# A nanobody against a Ppx/GppA phosphatase C-terminal domain

The target, a Ppx/GppA phosphatase C-terminal domain-containing protein from Actinomycetota: MSPPSPHHRHSYYVIRNSDLLSGFTDREIELIALIARYHRKGLPRATHPEFAALPKADQRLVRACAGLLRICIGLDRTHDARVAAIEVQADDGLLTVTAVPRDGVDIGLELFSAAERTDLLTEALDLTVQVAGAT

The starting binder, a 114-residue nanobody: QVQLVESGGGLVQAGGSLRLSCAASGSISRYNIMGWYRQAPGKQRELVAAIQYPDITKYADSVKGRFTLSRDNAKNTVYLQMNSLKPEDTAVYYCNVVVRDRYWGQGTQVTVSS

Here is the predicted structure of the unmutated complex.
């Protein structure tokens, strides 16, 4: 068995070819598919033909949305929905994402995982991104 | 409802060391972020170092290898050990704590003479 293609490119093709997104324009479907491609592993690169073909504003949008999703994936690391809410504050070059836990639930692993996944959003927004938890 | 007490700034010759301390009190969650920012005259405030729960530390590139951030959780106190200081490190250093809101200390001057 050869190594399969990365799962993130599979998500791109599934979304790109899905009938479930009727009601979106072709541009919107392409953007959604690219966001799904980049929410997990490889960062967007100029050598990726589908990404490189986008206008620069759309490239920034894909990077920002995928960056947000990477943080959200970290916040649901255990798949137990331990984070009940997210609060966001921006302050002069700083973006703080505050995770609010469900009652009596520890979110230490979720915070650790999310904090390791801030690089794409930081790059997209040119901001320092920090992840904190509420009590 | 977080109070910050900073100490340890001052004047030092290039190549020297200083240790900044910031004690936080009040309503502090364990999921906090504590750290230091600095602002030189005519420049924007920049991150120096921050530590977040449980012990993830990030440093500005300009200070990596010279500055060390540490925390005493029992005292809610963060320390910035600044070694191999350069005149470019001259700035007001601000303690910063994030729980739900972001809190700033009053600032402490660090001056590095050549």
């Amino acid at each position: 068995m050869s190594p399969p293609s990365p799962h993130h490119r599979h998500s791109y093709y599934v979304i790109r070819n899905s009938d479930l997104l009727s009601g979106f324009t072709d541009r919107e479907i392409e953007l959604i598919a690219l966001i799904a491609r980049y929410h997990r592993k490889g960062l967007p690169r100029a050598t990726h033909p589908e990404f490189a073909a986008l206008p620069k504003a759309d490239q920034r949008l894909v990077r920002a949305c995928a960056g947000l999703l990477r943080i959200c994936i970290g916040l649901d690391r255990t798949h137990d929905a331990r984070v009940a809410a997210i609060e966001v504050q921006a302050d002069d070059g700083l973006l703080t994402v505050t995770a609010v836990p469900r009652d009596g639930v520890d979110i230490g692993l979720e915070l650790f995982s999310a904090a390791e996944r801030t690089d794409l959003l930081t790059e997209a927004l040119d901001l320092t991104v920090q992840v904190a938890g509420a009590t | 409802q977080v109070q910050l007490v900073e100490s340890g700034g001052g004047l030092v010759q290039a190549g020297g060391s200083l240790r900044l301390s910031c004690a936080a009190s009040g309503s502090i969650s364990r999921y906090n972020i504590m750290g230091w920012y600095r602002q030189a005259p005519g420049k924007q405030r920049e991150l120096v170092a921050a530590i977040q729960y449980p012990d993830i530390t990030k440093y500005a590139d300009s200070v990596k290898g010279r500055f060390t951030l540490s925390r005493d959780n029992a005292k809610n106190t963060v320390y910035l050990q600044m070694n191999s200081l350069k005149p470019e490190d001259t700035a007001v250093y601000y303690c910063n704590v994030v729980v739900r809101d972001r809190y700033w200390g009053q600032g402490t001057q660090v001056t590095v003479s050549s």

The site on the target combines strands bearing Glu87, Gln89, Leu94, Thr96, Thr98 and Thr128 through Gly133 with a helical face bearing Gly108, Leu111, Phe112 and Thr118. Loop residues Asp91, Asp92, Asp106, Ala134 and Thr135 border it. Both chains are numbered sequentially, without an antibody numbering scheme.

All structures here come from modelling, and every effect on binding is predicted from them, not measured. Each candidate carries one or two swaps in the binder and is compared with the parent sequence, the best design up to that point.

## The CDR loops along the target's last strand

How does Q52L, in CDR2, fare? It is a far poorer predicted binder. The binder's Gln52 hydrogen-bonds to the backbone of target Val131, whereas the leucine candidate cannot be placed reliably on the target. A branched, nonpolar side chain may fit badly beside that strand, though there is no dependable structure to confirm it.

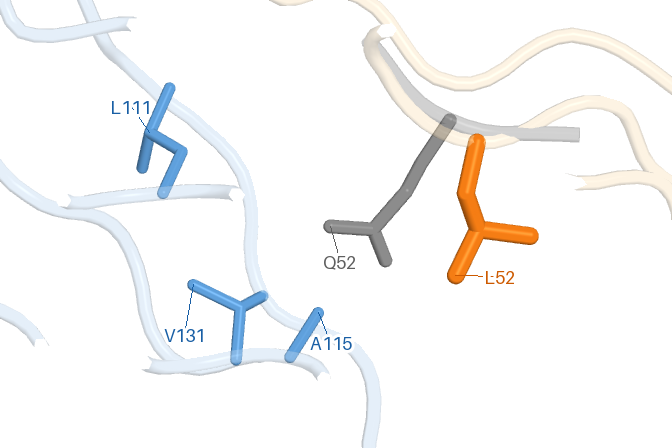
Q52L near target Leu111, Ala115 and Val131, with the old side chain gray, the new one orange and target residues blue. Throughout, dashed lines are the polar contacts of just the one model drawn; the text goes by what most predictions agree on, which may be fewer bonds.

What does S29F do in CDR1? It is predicted to diminish binding sharply. The binder's small Ser29 rests against target Thr135, the end of the chain, and with phenylalanine the modelled complex becomes uncertain. A large hydrophobic ring probably suits this polar spot poorly.

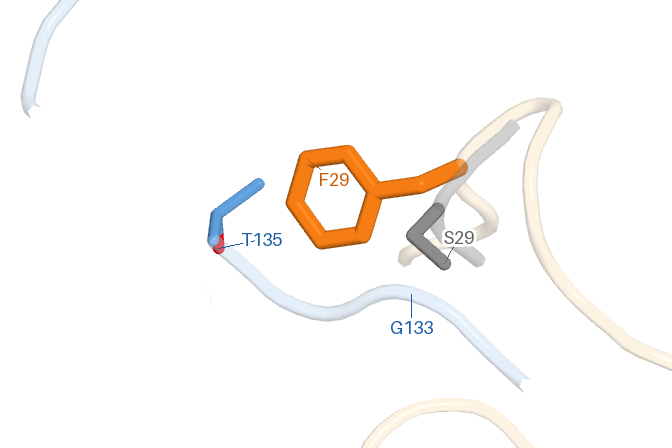
S29F beside target Gly133 and Thr135.

What follows from Y31N+R100S, in CDR1 and CDR3? The candidate ranks far worse and has no trustworthy binding arrangement. In the parent sequence, Tyr31 hydrogen-bonds to target Asp106 and lies against Ile107, Leu111 and Gly133, while the binder's Arg100 forms a salt bridge with target Glu87. The swaps remove a ring and a charge together, so either could be responsible.

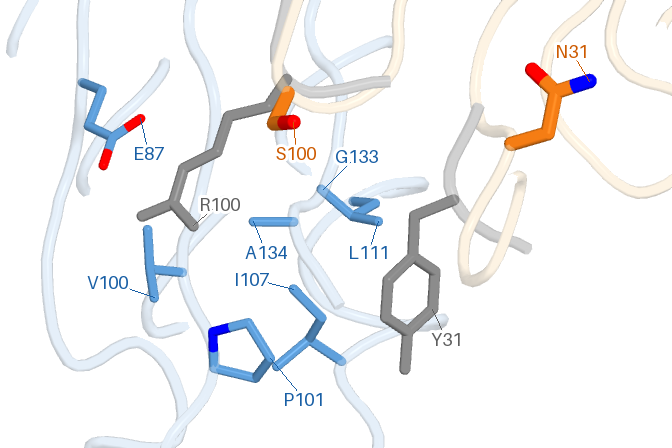
Y31N+R100S laid onto the parent's pose, with target Glu87, Val100, Ile107, Leu111 and Gly133.

How does I33V+I51V, in CDR1 and CDR2, compare? It is a better predicted binder and becomes the parent sequence. The binder's Val33 keeps isoleucine's contacts with target Gln130 and Ala132, and Val51 grazes Gln130 where Ile51 had no consistent partner. The binder's Tyr37 trades target Leu94 and Gln130 for Asp92, and its Leu47 reaches target Thr128. Shorter side chains may let the surfaces settle differently, but this candidate cannot separate the two swaps.

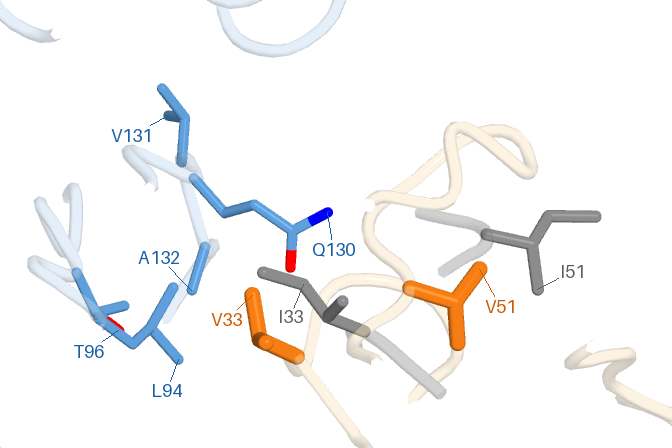
I33V+I51V with target Leu94, Thr96, Gln130 and Ala132.

What is the effect of R100Y in CDR3? It is predicted to be deleterious. Tyrosine still touches target Glu87, Val100 and Ala134, but arginine's salt bridge to Glu87 goes, as does the bond from the binder's backbone to target Gln89. Contact alone seems insufficient here, and the acidic neighbor probably favors a positive charge.

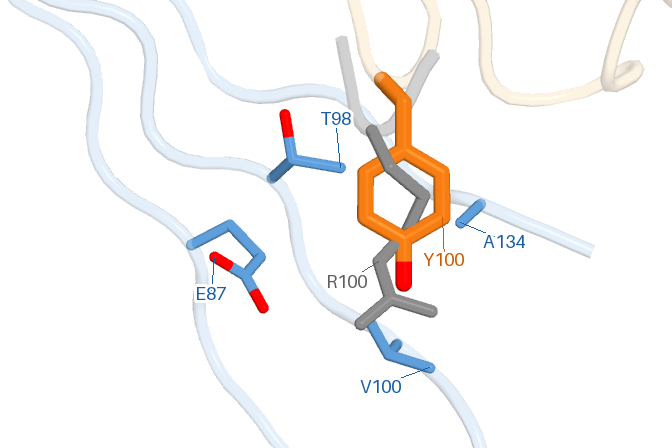
R100Y among target Glu87, Thr98, Val100 and Ala134.

And Q52G, in CDR2? This swap is predicted to boost binding and is carried forward. Glycine gives up glutamine's hydrogen bond to the backbone of target Val131 and only brushes Gln130, yet the binder's neighboring Tyr53 now reaches target Leu111. Since leucine and glycine both lack that bond, its loss hardly explains their opposite outcomes. Room or backbone flexibility at position 52 seems to matter more.

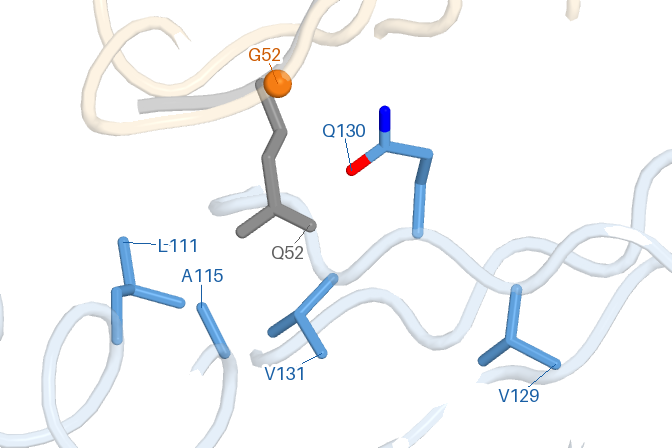
Q52G near target Leu111, Ala115, Gln130 and Val131.

## Around the target's Gln130 and the adjoining helix

How does the CDR2 pair V51L+P54V rank? It ranks much worse. The binder's Leu51 remains on the fringe of target Gln130, and Val54 meets target Phe112 just as proline does. Farther off, the binder's Tyr31 loses its hydrogen bond to the backbone of target Gly108. These contacts explain little of so large a drop, although replacing a rigid proline or enlarging residue 51 could disturb the loop.

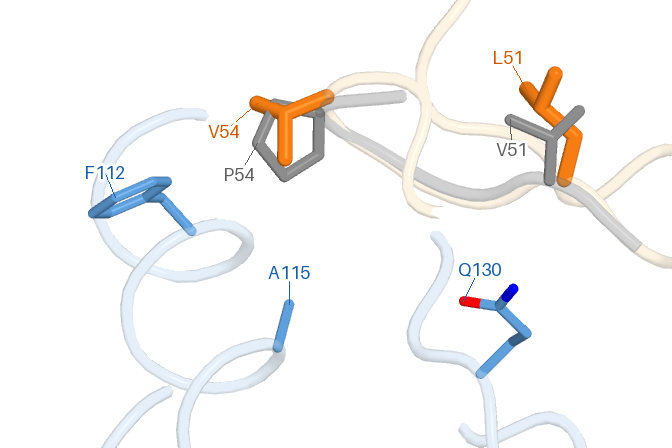
V51L+P54V with target Phe112, Ala115 and Gln130.

What comes of A50Y+D101Y, in CDR2 and CDR3? Predicted binding is greatly diminished. The binder's Ala50 sits against target Leu94 and bonds through its backbone to Gln130. Tyr50 instead leans on Gln130 and hydrogen-bonds to the backbone of target Val129, and the whole binder shifts, pulling its Tyr31 away from target Gly108. Binder residue 101 only skims target Gln89 before and after, so bulk at position 50 is the likelier cause, though it is not tested alone.

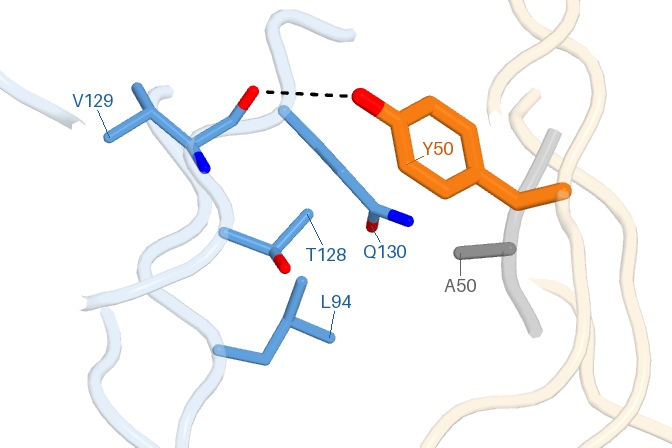
A50Y beside target Leu94, Thr128, Val129 and Gln130.

What happens when V33I restores the starting residue in CDR1? The result is a poorer predicted binder. Isoleucine adds target Thr96 to valine's contacts with Gln130 and Ala132, but the binder's Ala50 leaves target Leu94, and its Arg100 loses the backbone bond to target Gln89. The extra carbon may prop the surfaces apart. This single swap shows that valine is preferred at 33 in the current background.

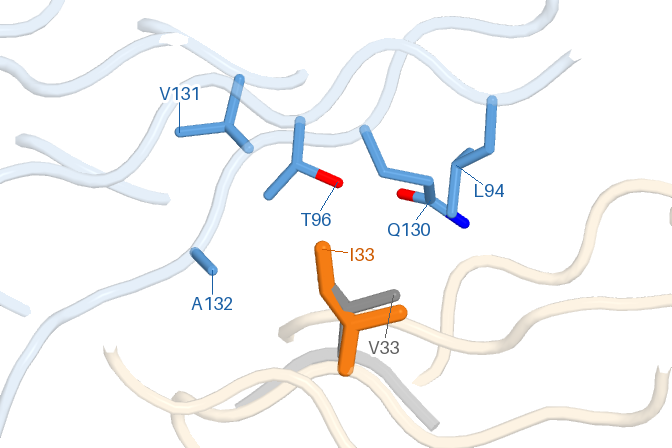
V33I with target Leu94, Thr96, Gln130 and Ala132.

How does V51P+Y53F, both in CDR2, turn out? It is predicted to be strongly deleterious, and no reliable complex emerges. In the parent sequence, Val51 hardly meets the target, while Tyr53 covers target Gly108, Leu111 and Phe112. Phenylalanine removes only a hydroxyl, whereas proline removes a backbone hydrogen-bond donor and restricts the chain, making it the more suspect swap.

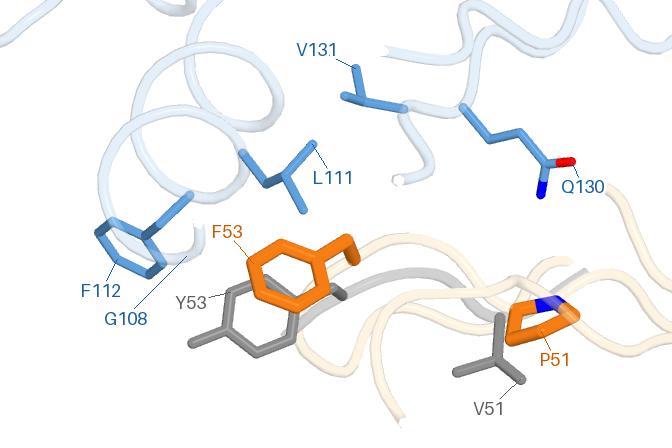
V51P+Y53F with target Gly108, Leu111, Phe112 and Gln130.

What about Y53F+R102N, in CDR2 and CDR3? The pair is predicted to be neutral, and the parent sequence stays. The binder's Phe53 covers the same target Gly108, Leu111 and Phe112, suggesting that this nonpolar patch needs the ring more than the hydroxyl. The binder's Asn102 replaces arginine's salt bridge to target Asp91 with a hydrogen bond. Unless the swaps offset each other, both are tolerated, which points further toward proline in the previous candidate.

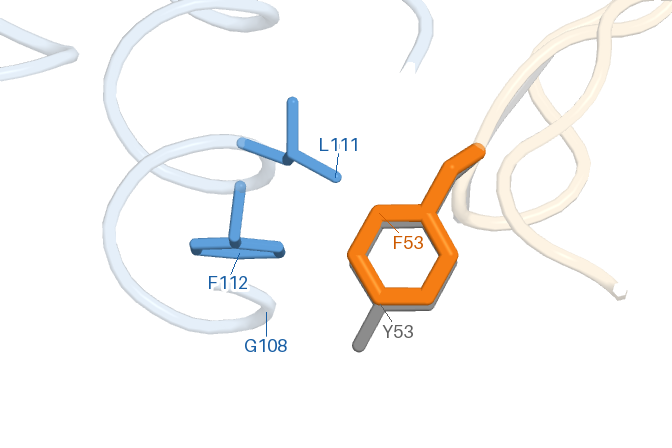
Y53F against target Gly108, Leu111 and Phe112.

## CDR1 and its neighbors, from the target's helix to its tail

Where does Y31R+I56T, in CDR1 and CDR2, land? It ranks far worse, with no dependable placement on the target. The binder's Tyr31 hydrogen-bonds to target Asp106 and the Gly108 backbone while resting on Leu111 and Gly133. Arginine might pair with the aspartate but would hardly reproduce that flat, partly nonpolar fit. The binder's Ile56 bonds to target Gln130 through its backbone, which threonine could also do. That makes Y31R the likelier cause without proving it.

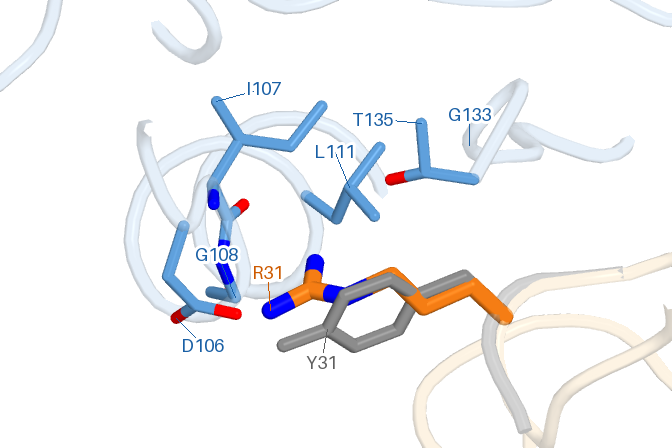
Y31R laid onto the parent's pose, with target Asp106, Gly108, Leu111 and Gly133.

What does S29D+D101Y, in CDR1 and CDR3, do? It is predicted to be beneficial and becomes the parent sequence. Where serine simply touches target Thr135, the binder's Asp29 hydrogen-bonds to its side chain and backbone and contacts Ala134. The binder's Arg30 gains a salt bridge to target Asp106, and its Val99 backbone bonds to target Gln89 and Thr98. Tyr101 of the binder still only skims Gln89. The new bonds at 29 offer a plausible explanation, but the swaps share the credit, as Tyr101 could act by reshaping CDR3.

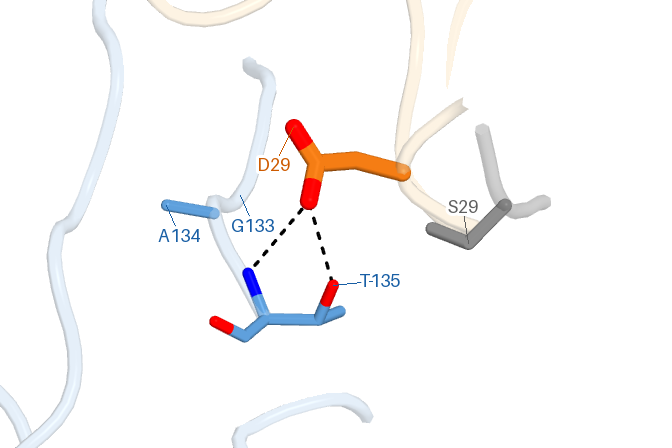
S29D beside target Gly133, Ala134 and Thr135.

What is the outcome of V33S in CDR1? The candidate is a much poorer predicted binder. Serine hydrogen-bonds to target Gln130, which valine merely presses against. However, the binder's Asp29 loses its hold on target Ala134 and the Thr135 backbone, and its Leu47 loses a backbone bond to target Asp92. With isoleucine also ranking below valine, this position appears to need a nonpolar side chain of closely matched size.

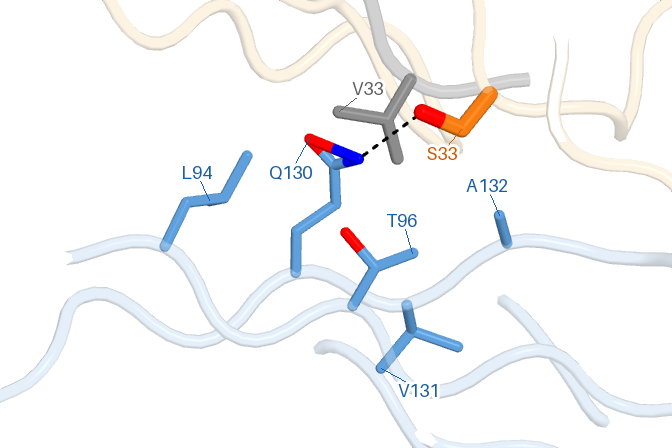
V33S with target Leu94, Thr96, Gln130 and Ala132.

How does K58F, in CDR2, compare? It is predicted to diminish binding. The binder's Lys58 lies along target Thr128 and Gln130 and hydrogen-bonds to Thr118 and the Val129 backbone. Phenylalanine keeps only the Thr128 contact, and the binder's Leu47 lets go of target Asp92 and Thr128. This polar groove probably suits a long, flexible donor better than a ring unable to make those bonds.

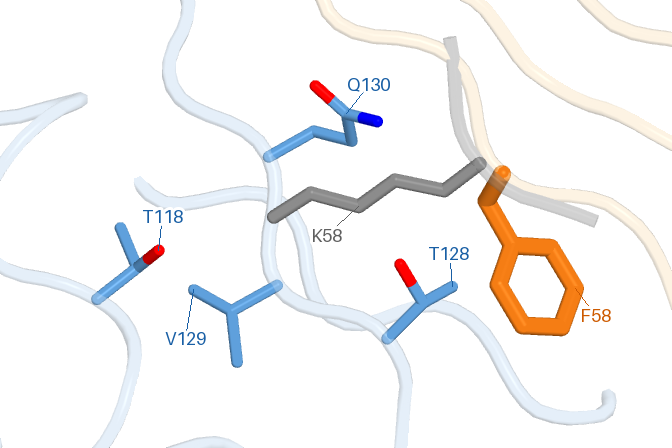
K58F among target Thr118, Thr128, Val129 and Gln130.

What results from Y31R+G52D, in CDR1 and CDR2? The pair is predicted to be severely deleterious, leaving the binder's placement unresolved. It removes the binder's Tyr31 ring from target Gly108, Leu111 and Gly133, and puts a charge where Gly52 leaves space near target Gln130. Either could do harm. Every candidate lacking Tyr31 ranks far worse, but each also carries a second swap.

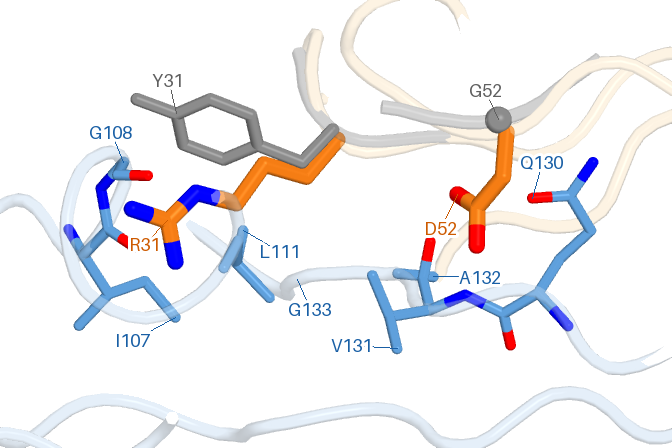
Y31R+G52D laid onto the parent's pose, with target Gly108, Leu111, Gln130, Val131 and Gly133.

How does D29L+Y53N, in CDR1 and CDR2, fare? It ranks much worse. The binder's Leu29 still meets target Ala134 but cannot make aspartate's hydrogen bonds to Thr135. Its Asn53 abandons target Gly108, Leu111 and Phe112 for hydrogen bonds with Gln130 and Val131, and its Tyr31 loses the bonds to target Asp106 and Gly108. Both swaps plausibly hurt, one by removing polar anchoring and the other by uncovering a nonpolar patch.

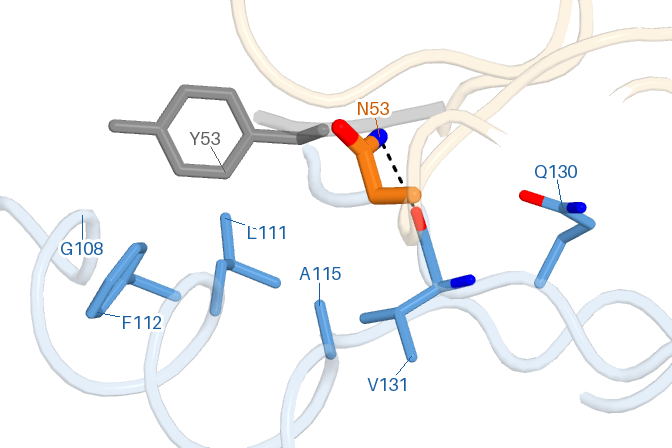
Y53N with target Gly108, Leu111, Phe112, Gln130 and Val131.

What is predicted for R30Y+V99I, in CDR1 and CDR3? Binding is predicted to diminish steeply. The binder's Tyr30 finds no lasting partner, whereas Arg30 forms a salt bridge with target Asp106. Its Ile99 keeps the backbone bond to target Thr98 but loses valine's bond to Gln89 and its contacts with Gly133 and Ala134. The lost charge, the added bulk or both may be responsible.

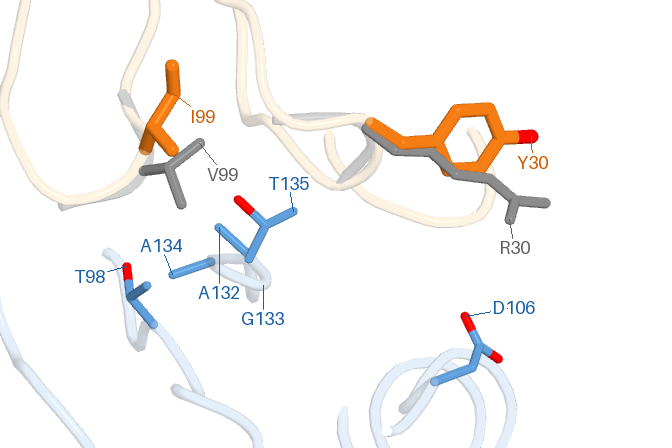
R30Y+V99I with target Thr98, Asp106, Gly133, Ala134 and Thr135.

## What this target wants from a binder

The best design carries S29D+I33V+I51V+Q52G+D101Y. It is a far better predicted binder than the start, and its modelled interface is moderately confident.

Its sequence: QVQLVESGGGLVQAGGSLRLSCAASGSIDRYNVMGWYRQAPGKQRELVAAVGYPDITKYADSVKGRFTLSRDNAKNTVYLQMNSLKPEDTAVYYCNVVVRYRYWGQGTQVTVSS

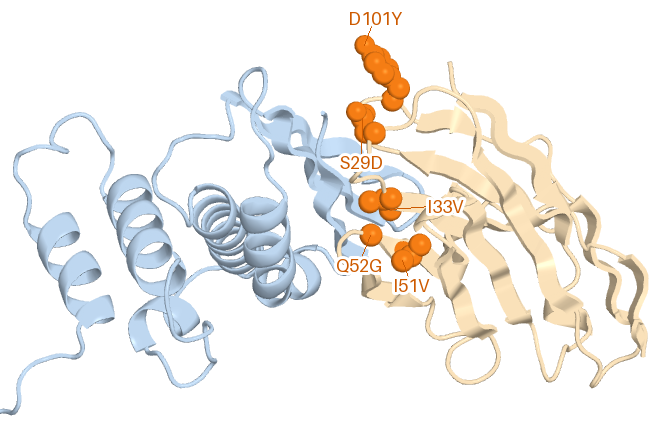
The whole final complex, with the target pale blue, the binder pale orange and side chains that differ from the start as orange spheres.

The predictions favor aromatic rings against the target's helix. The binder's Tyr31 links target Asp106, Gly108, Leu111 and Gly133, while tyrosine or apparently phenylalanine at 53, together with Pro54, covers the patch around target Phe112.

Near target Gln130, they favor compact binder residues: Val33, Gly52 and, on less direct evidence, Ala50 and Val51. These may leave room for the binder's backbone at 50 and 56 to bond to Gln130. The binder's Val99 similarly holds target Gln89 and Thr98 through its backbone, and its framework residues Tyr37, Arg45 and Leu47 meet the target around Asp92.

Around the rim, they favor matched polar partners: binder Arg100 with target Glu87, Lys58 with Thr118 and Val129, and probably Arg30 with Asp106 and Asp29 with Thr135. The binder's Arg102 pairs with target Asp91 but appears replaceable by asparagine.

The predictions disfavor rings at binder positions 29, 58 and 100, leucine at 52, and either isoleucine or serine at 33. Paired swaps also caution against bulk at 50, proline at 51 and losing the rings at 31 or 53. An added contact or hydrogen bond is not enough when it disturbs the fit elsewhere.